# Fitting a minibinder to a Sel1 repeat protein

Let's begin with the surface the binder covered. It ran from an extended loop, across helices bearing leucines, a tyrosine and charged side chains, to a polar edge. It belonged to our target, a Sel1 repeat-containing protein from Morganellaceae, possibly shown here as just one domain.

Target sequence: MNIFIIKNNRIAFISLFLFLFQPIPSYSESPNKCFAGTKSFTVCESLAKQGDDEALLTLGYLYEAGLGVEKNTVAAEKIYQNLADKNNKEGFNLLARLKATQGKKEEAIRLYQKAIDLGSSAALYNLGIL

Starting binder, 76 residues: PSEEIKFLAAEVRFKVLRLGNSEKDLRELKELTERFKKLVEESDDVDEDDLKLIEVGEEIVEEMEEYHKKQKKKKQ

Here is the predicted structure of the unmutated complex.
Amino acid sequence: MNIFIIKNNRIAFISLFLFLFQPIPSYSESPNKCFAGTKSFTVCESLAKQGDDEALLTLGYLYEAGLGVEKNTVAAEKIYQNLADKNNKEGFNLLARLKATQGKKEEAIRLYQKAIDLGSSAALYNLGIL
Amino acid sequence: PSEEIKFLAAEVRFKVLRLGNSEKDLRELKELTERFKKLVEESDDVDEDDLKLIEVGEEIVEEMEEYHKKQKKKKQ
Repeated sequence: MNIFIIKNNRIAFISLFLFLFQPIPSYSESPNKCFAGTKSFTVCESLAKQGDDEALLTLGYLYEAGLGVEKNTVAAEKIYQNLADKNNKEGFNLLARLKATQGKKEEAIRLYQKAIDLGSSAALYNLGIL
Repeated sequence: PSEEIKFLAAEVRFKVLRLGNSEKDLRELKELTERFKKLVEESDDVDEDDLKLIEVGEEIVEEMEEYHKKQKKKKQ
């Protein structure tokens, strides 16, 4: 066995390990990789299937707005509820906003408060303008 | 509005709905708002809702810039 090959495998392993230590959310210069113009729904759906909760949240918003997919607020609500059930603060935030647009103000306030308790500054601002 | 305008408007709205107060959030909203404004200005089909969204984005950017300016003074 070539000793050079053994050394390269250890170097490659260390480089891969250091790469995996870097947090993914702050690495990209692009604001949201899901937003890819007219391909946004397809890109978001693919990323969500890979377990990207940011993509899943964005997919819910595309359903709510009817962008690249037929508008479906029921699908959006199910997605936001799924994320909220996992204590995702943005799931509570967007679910609250959806309830507010439906005139369910008291429910929206409770959901915003939950997002605030989880550390959402966006939910605090959104509650203030409600 | 074109499909490109619709998607960029949605991206701006989504950023606003989830906006934090970090310098990264400021940079991202400012960039998105500037791109959206340019695209709307180049369009012959101007939607009043798009003009309002530009105004909202610019107002929030101004507020965030003032917030971060004050934070730097507090650290001095």

All structures and outcomes were computed, and none was measured in an experiment. In each round, a script made replacements in the best binder so far, which we'll call the reference.

## Round 1

We started with p.Glu11Leu + p.Leu17Ser + p.Leu19Trp + p.Glu28Tyr. The binder's glutamates had touched target Phe35 and Pro31, its Leu17 target Tyr61, Leu94 and Arg97, and its Leu19 very little.

Relative to the reference, this set seemed to strongly disfavor complex formation. No reliable pose emerged, so we couldn't single out a cause.

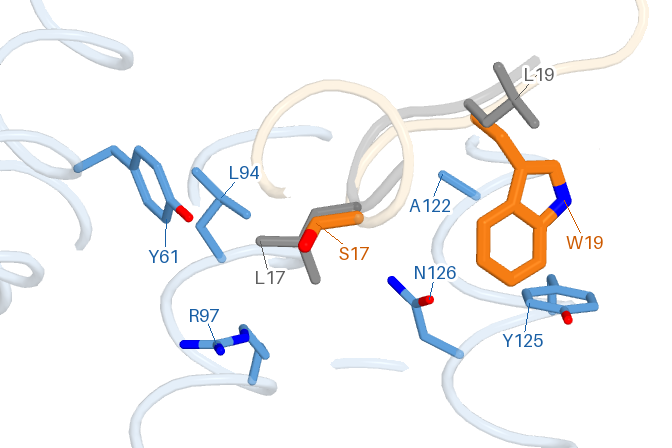
Replacements p.Leu17Ser + p.Leu19Trp on the earlier pose near target Tyr61, Leu94 and Tyr125, with old side chains gray, new ones orange and target residues blue. The close-ups each come from a single predicted structure, whose polar contacts are dashed; the text counts only contacts that most of the models share.

## Round 2

Next came p.Phe7Thr + p.Leu19Tyr. Binder Phe7, on helix 1, had rested against target Gly37, Thr38, Ser40 and Leu67, while Leu19 grazed target Ser121 and Ala122.

Predicted affinity fell. Thr7 reached only target Phe35 and Gly37, Tyr19 met target Tyr125, and binder Arg18 lost its salt bridge to target Glu90. Threonine was probably too small to replace the ring.

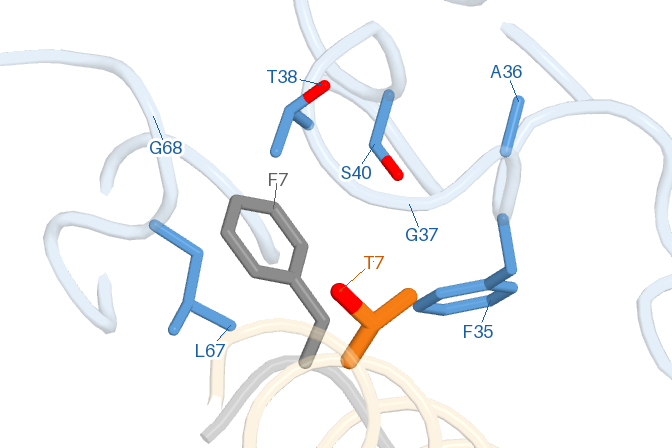
Replacement p.Phe7Thr beside target Phe35, Gly37 and Leu67.

## Round 3

Here we had p.Phe7Glu + p.Phe14Glu + p.Arg18Lys + p.Lys38Glu. Further along helix 1, binder Phe14 had nestled among target Phe35, Leu57, Thr58, Tyr61 and Leu94. Arg18 had paired with target Glu54 and Glu90, and Lys38 had no steady partner.

This variant was modelled as a far weaker binder, with no dependable pose. Burying carboxylates where rings had been was presumably costly.

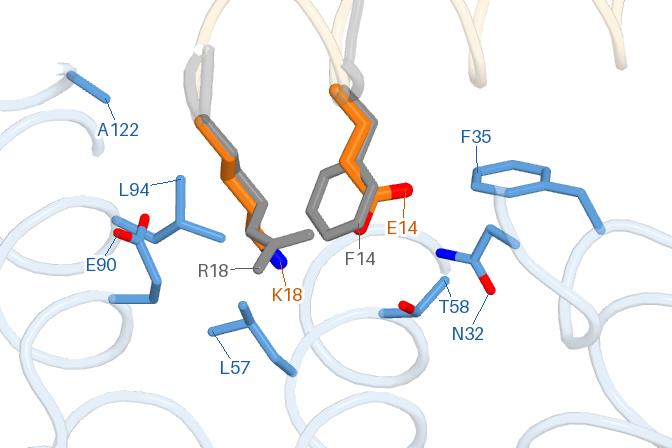
Replacements p.Phe14Glu + p.Arg18Lys on the earlier pose, near target Phe35, Leu57 and Glu90.

## Round 4

Now take p.Phe14Glu + p.Arg18Lys alone, altering the binder's ring in that hydrophobic patch and its salt-bridging arginine.

What they produced was much weaker predicted binding, again without a trustworthy pose. The pair therefore sufficed. Since lysine kept the positive charge, glutamate was the likelier culprit.

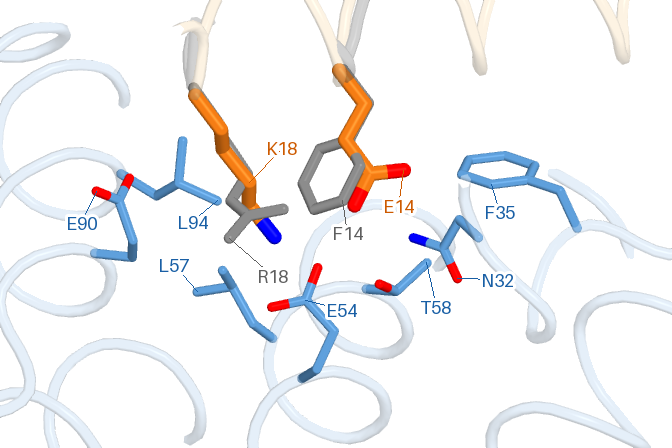
Replacements p.Phe14Glu + p.Arg18Lys on the earlier pose, near target Glu54, Glu90 and Leu94.

## Round 5

This round brought p.Lys6Glu + p.Phe7Trp + p.Arg13Lys + p.Phe14Met. The binder's two rings had been well packed, whereas Lys6 and Arg13 only brushed target Leu67 and Tyr61, respectively.

The variant was predicted to lose affinity. Yet Trp7 added target Phe35, Leu62 and Gly68, Glu6 leaned on target Leu67, and Met14 kept its predecessor's partners. The pose shifted, and the contacts didn't explain the loss.

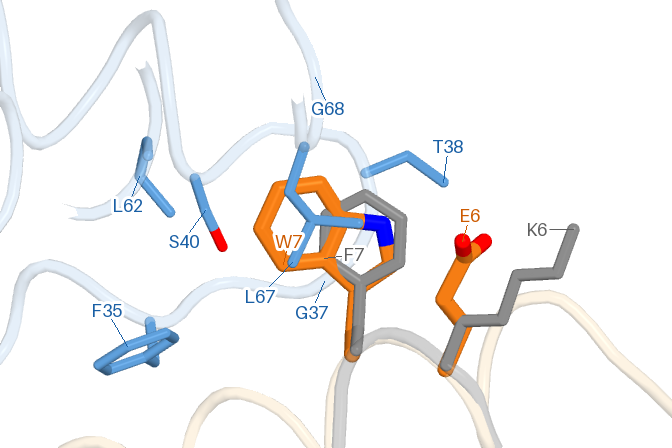
Replacements p.Phe7Trp + p.Lys6Glu near target Leu62 and Leu67, with the old binder laid onto the new pose.

## Round 6

Then came p.Lys6Arg + p.Ala10Leu + p.Glu11Leu + p.Arg13Lys. Binder Ala10 had sat against target Leu67 and Glu11 against target Phe35, with the other two at the fringe.

In the model, these strongly disfavored complex formation and left no credible pose. Leucine may have crowded position 10, although p.Glu11Leu had also featured in round 1's loss.

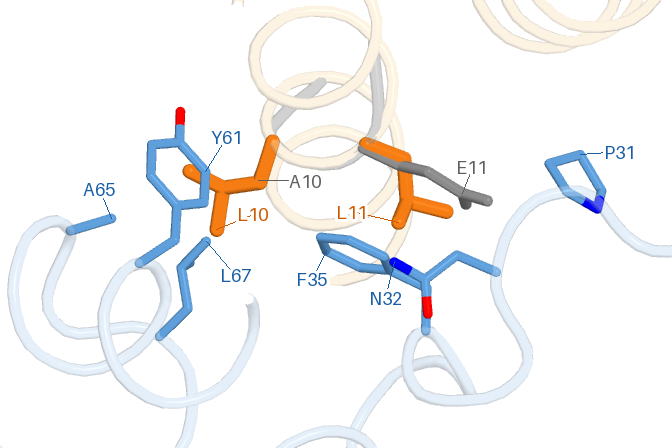
Replacements p.Ala10Leu + p.Glu11Leu on the earlier pose, near target Phe35 and Leu67.

## Round 7

With p.Phe14Leu + p.Arg18Thr, we returned to the binder's ring beside target Tyr61 and its salt bridges to target Glu54 and Glu90.

Predicted affinity rose, and this became the reference. Leu14 retained target Phe35, Thr58 and Tyr61, Thr18 lay against target Glu90 and Leu94, and binder Leu19's backbone gained a hydrogen bond to target Ser121. So the salt bridges were dispensable. Perhaps the smaller pair let the helix settle better.

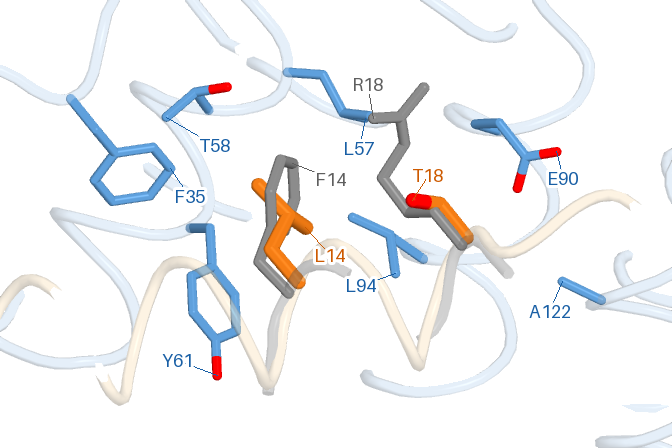
Replacements p.Phe14Leu + p.Arg18Thr among target Phe35, Tyr61, Glu90 and Leu94.

## Round 8

Consider p.Phe7Tyr + p.Leu8Ala. Binder Phe7 had covered the target patch from Gly37 to Leu67, and Leu8 had no lasting contact.

The variant was modelled as neither stronger nor weaker, and wasn't kept. Tyr7 held the same partners, as you might expect from so similar a ring.

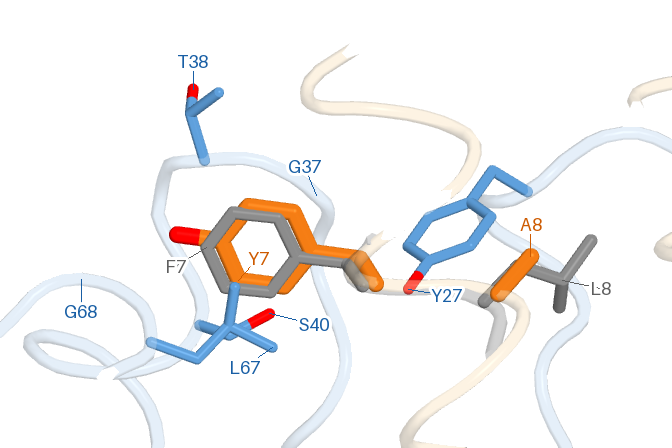
Replacements p.Phe7Tyr + p.Leu8Ala near target Thr38 and Leu67, with the old binder laid onto the new pose.

## Round 9

Next was p.Leu17Gln + p.Thr18Asn. Both old binder residues had touched target Leu94, and Leu17 also lay against target Tyr61 and Arg97.

The result was much weaker predicted binding. The pose moved, Gln17 hydrogen-bonded to target Arg97 and Asn18 to target Asn93, and both left Leu94. The new polar bonds apparently couldn't repay the lost nonpolar packing.

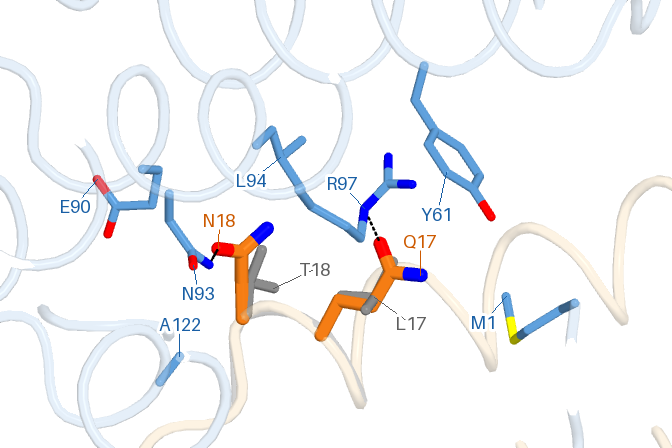
Replacements p.Leu17Gln + p.Thr18Asn near target Asn93, Leu94 and Arg97, with the old binder laid onto the new pose.

## Round 10

This time it was p.Phe7Tyr + p.Asn21Lys + p.Glu28Asp + p.Glu42Asn. Binder Phe7 had occupied its usual patch, Asn21 skimmed target Ser121, Glu28 touched target Pro31, and Glu42 had no regular partner.

The variant was predicted to gain affinity and became the reference. Tyr7 and Asp28 kept the old contacts, while Lys21, in the binder's loop, settled against target Ser121. That may have helped, but no replacement was isolated.

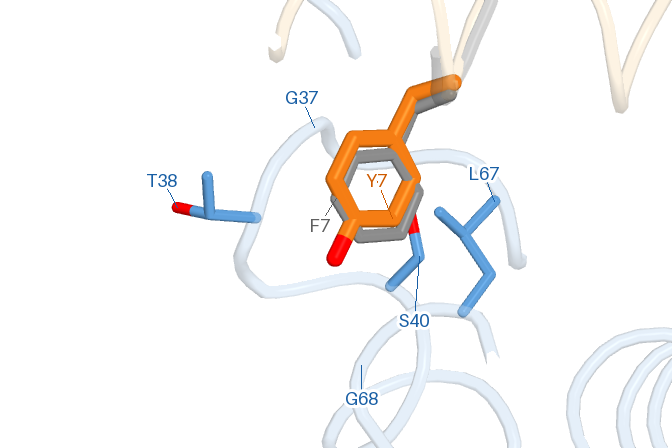
Replacement p.Phe7Tyr beside target Gly37, Thr38, Ser40 and Leu67.

## Round 11

We moved to p.Tyr7Glu + p.Thr18Tyr + p.Leu32Pro + p.Arg35Glu. Binder Tyr7 and Thr18 had packed near target Leu67 and Leu94, respectively. On helix 2, Leu32 had met target Pro31, and Arg35 grazed target Ser30.

This set seemed to strongly disfavor complex formation, leaving the pose unresolved. Losing the ring and putting proline into a helix were both plausible causes.

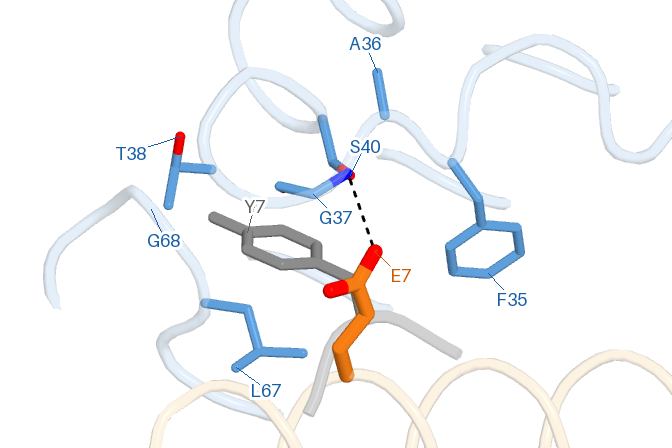
Replacement p.Tyr7Glu near target Gly37, Thr38 and Leu67.

## Round 12

Then we had p.Glu11Thr + p.Leu17Phe + p.Thr18Ser + p.Asp28His. Binder Glu11 had hydrogen-bonded to target Ser30, Leu17 and Thr18 had shared target Leu94, and Asp28 had touched target Pro31.

Computed affinity fell steeply, and no convincing pose remained. Threonine may have been too short for Glu11's bond, among other possibilities.

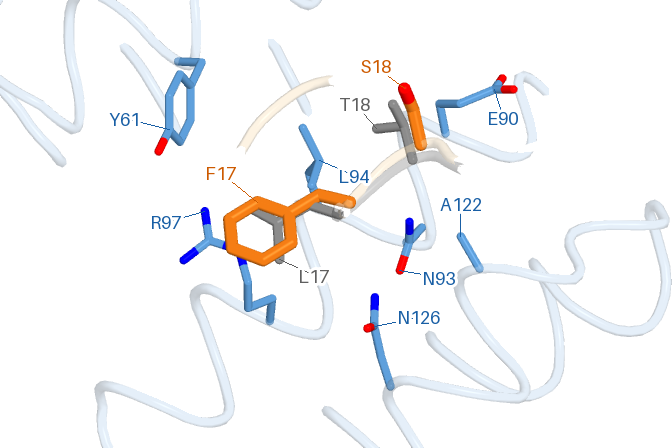
Replacements p.Leu17Phe + p.Thr18Ser on the earlier pose, near target Glu90, Leu94 and Arg97.

## Round 13

Now look at p.Val12Leu + p.Glu31Ile + p.Phe36Leu + p.Lys72Arg. None of these binder positions, spread over three helices, had steadily touched the target.

The variant was modelled as the stronger binder and became the reference. The new side chains made no steady contact either. However, binder Ala10 gained target Phe35, while Glu11 and Arg35 hydrogen-bonded to the backbone of target Asn32 and Glu29, respectively. Repacking within the binder may have positioned them better.

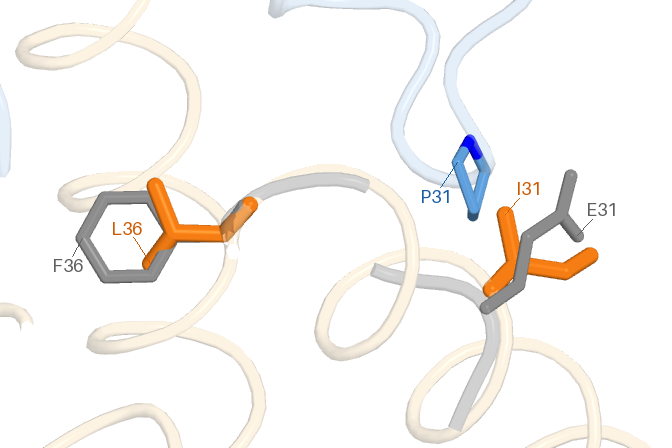
Replacements p.Glu31Ile + p.Phe36Leu, shown with target Pro31.

## Round 14

Next came p.Leu14Ala + p.Thr18Ala + p.Lys21Met + p.Asp28Asn. Binder Leu14 had contacted target Phe35, Thr58 and Tyr61, and Thr18 target Glu90 and Leu94. Lys21 and Asp28 had met target Ser121 and Pro31.

These produced far weaker predicted binding and no reliable pose. Two alanines probably left the middle of the interface underfilled.

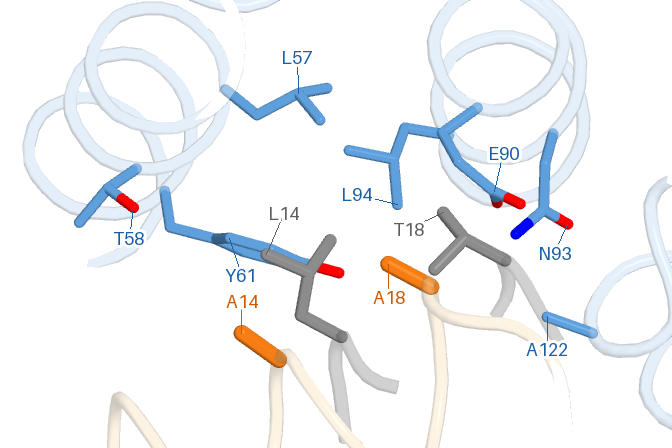
Replacements p.Thr18Ala + p.Leu14Ala near target Tyr61, Glu90 and Leu94.

## Round 15

Here the pair was p.Leu14Val + p.Leu19Gln. Binder Leu14 had spanned target Phe35, Thr58 and Tyr61, and Leu19's backbone had bonded to target Ser121 and Ala122.

The variant was expected to lose affinity. Val14 reached only Tyr61, Gln19 kept only the Ser121 bond, and binder Tyr7 lost a hydrogen bond to target Gly68's backbone. Valine likely lacked leucine's reach.

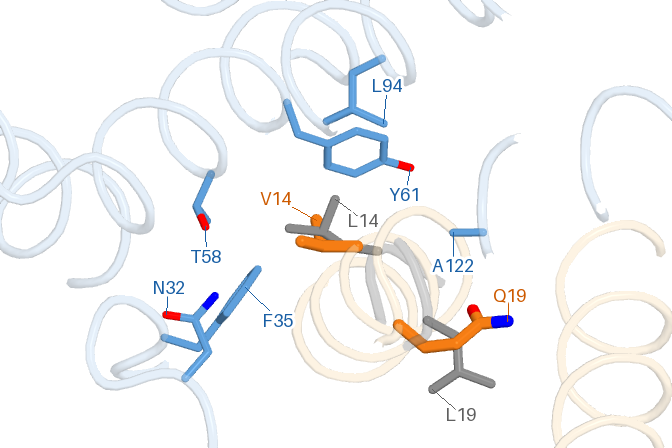
Replacements p.Leu14Val + p.Leu19Gln near target Phe35, Tyr61 and Ala122.

## Round 16

Consider p.Tyr7Glu + p.Leu14Tyr + p.Leu17Lys + p.Thr18Tyr. These binder positions had lined helix 1's contact face, meeting target Leu67, Tyr61, Arg97 and Leu94, respectively.

In the prediction, they strongly disfavored complex formation, and the pose was uncertain. Lysine may have repelled target Arg97, and the tyrosines may have been too bulky.

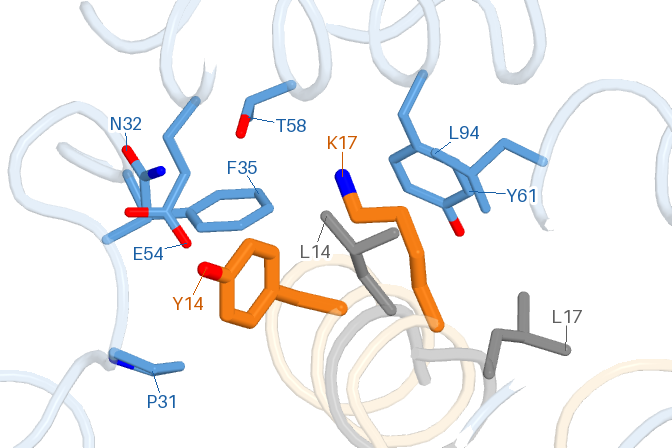
Replacements p.Leu17Lys + p.Leu14Tyr near target Phe35, Tyr61 and Leu94.

## Round 17

Then came p.Tyr7Ile + p.Asp28Asn. Binder Tyr7 had covered target Gly37, Thr38, Ser40 and Leu67 and bonded to Gly68. Asp28 had rested on target Pro31.

Predicted affinity fell. Asn28 kept its contact, but Ile7 touched only Gly37. As with threonine earlier, a branched side chain seemed a poor substitute for a flat ring.

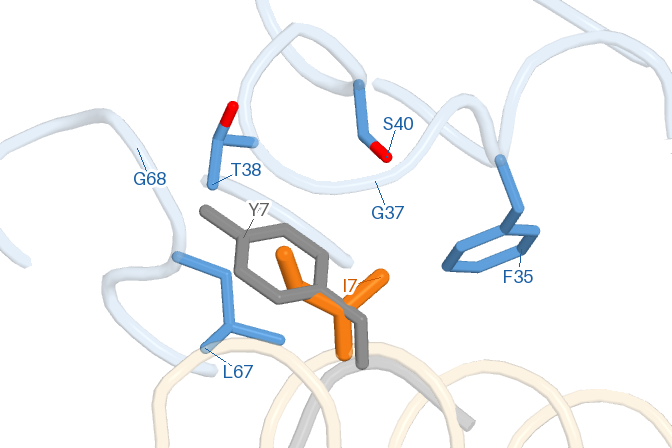
Replacement p.Tyr7Ile near target Gly37, Leu67 and Gly68.

## Round 18

We turned to p.Leu17Phe + p.Thr18Glu + p.Leu19Phe + p.Ile31Val. Binder Leu17 had bonded through its backbone to target Asn93 and Asn126, and Leu19 to target Ser121 and Ala122. Thr18 had touched target Glu90 and Leu94, and Ile31 had no steady partner.

The variant was modelled as a far weaker binder. The rings added packing, including on target Tyr61 and Tyr125, but the bonds to Asn126 and Ser121 disappeared. Glu18 also sat near target Glu54, where repulsion probably contributed.

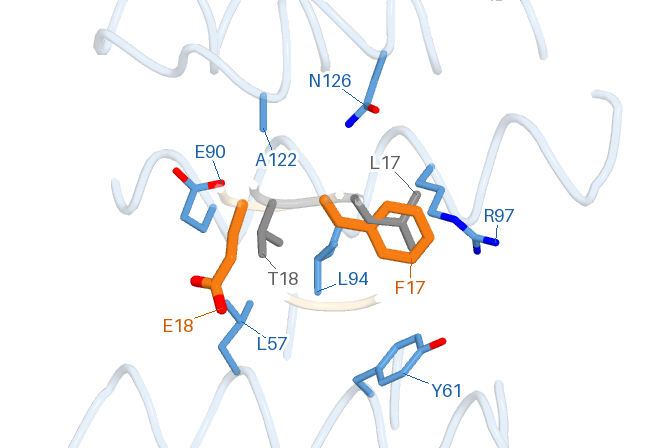
Replacements p.Leu17Phe + p.Thr18Glu near target Tyr61, Glu90 and Arg97.

## Round 19

This round brought p.Glu11Arg + p.Leu14Ile + p.Thr18Ile + p.Leu19Lys. Binder Glu11 had bonded to target Ser30 and Asn32, Leu14 and Thr18 had packed centrally, and Leu19 had held target Ser121 and Ala122.

The outcome was much weaker predicted binding, with no dependable pose. Reversing Glu11's charge may have broken its bonds, though any of the four could have mattered.

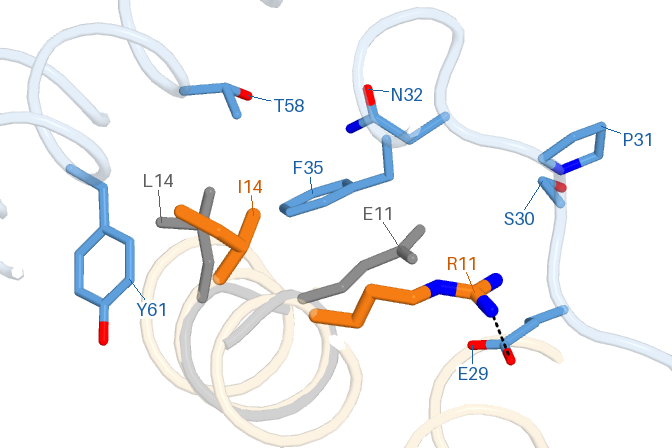
Replacements p.Glu11Arg + p.Leu14Ile near target Ser30, Asn32 and Phe35.

## What this target wants

The best design came from round 13 and carried the replacements of rounds 7, 10 and 13. It had a confidently modelled interface and was predicted to bind far better than the start.

Final binder: PSEEIKYLAAELRLKVLTLGKSEKDLRDLKILTERLKKLVENSDDVDEDDLKLIEVGEEIVEEMEEYHKKQRKKKQ

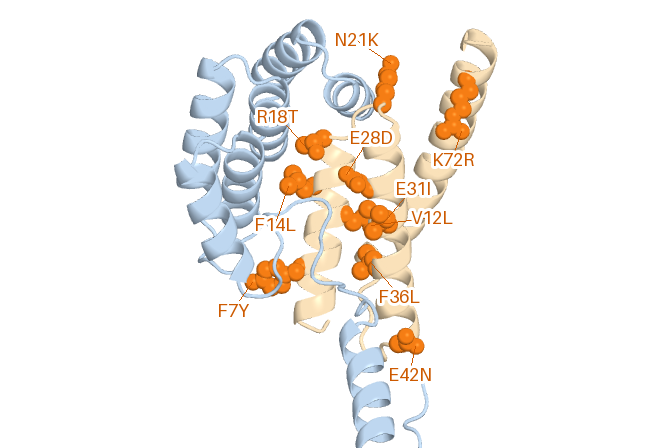
The final complex, with the target pale blue, the binder pale orange and side chains that differ from the start as orange spheres.

So what did the predictions favor? On the binder's first helix, they favored tyrosine or phenylalanine at position 7, over target Gly37 and Leu67, and a small Ala10 beside target Phe35. They favored Glu11 bonding to target Ser30 and Asn32, leucine at 14 against target Phe35, Thr58 and Tyr61, and compact, uncharged Thr18 by target Glu90 and Leu94.

Binder Leu17 and Leu19 supplied backbone hydrogen bonds to the target's polar edge, with Lys21 alongside. On helix 2, Asp28 and Leu32 covered target Pro31, and Arg35 bonded to the backbone of target Glu29.

The predictions argued against acidic residues at binder positions 7, 14 and 18, small side chains at 7 or 14, and polar ones at 17. Because replacements came in groups, these preferences remained inferences. Extra contacts alone didn't ensure better predicted binding, and changes outside the interface could improve it.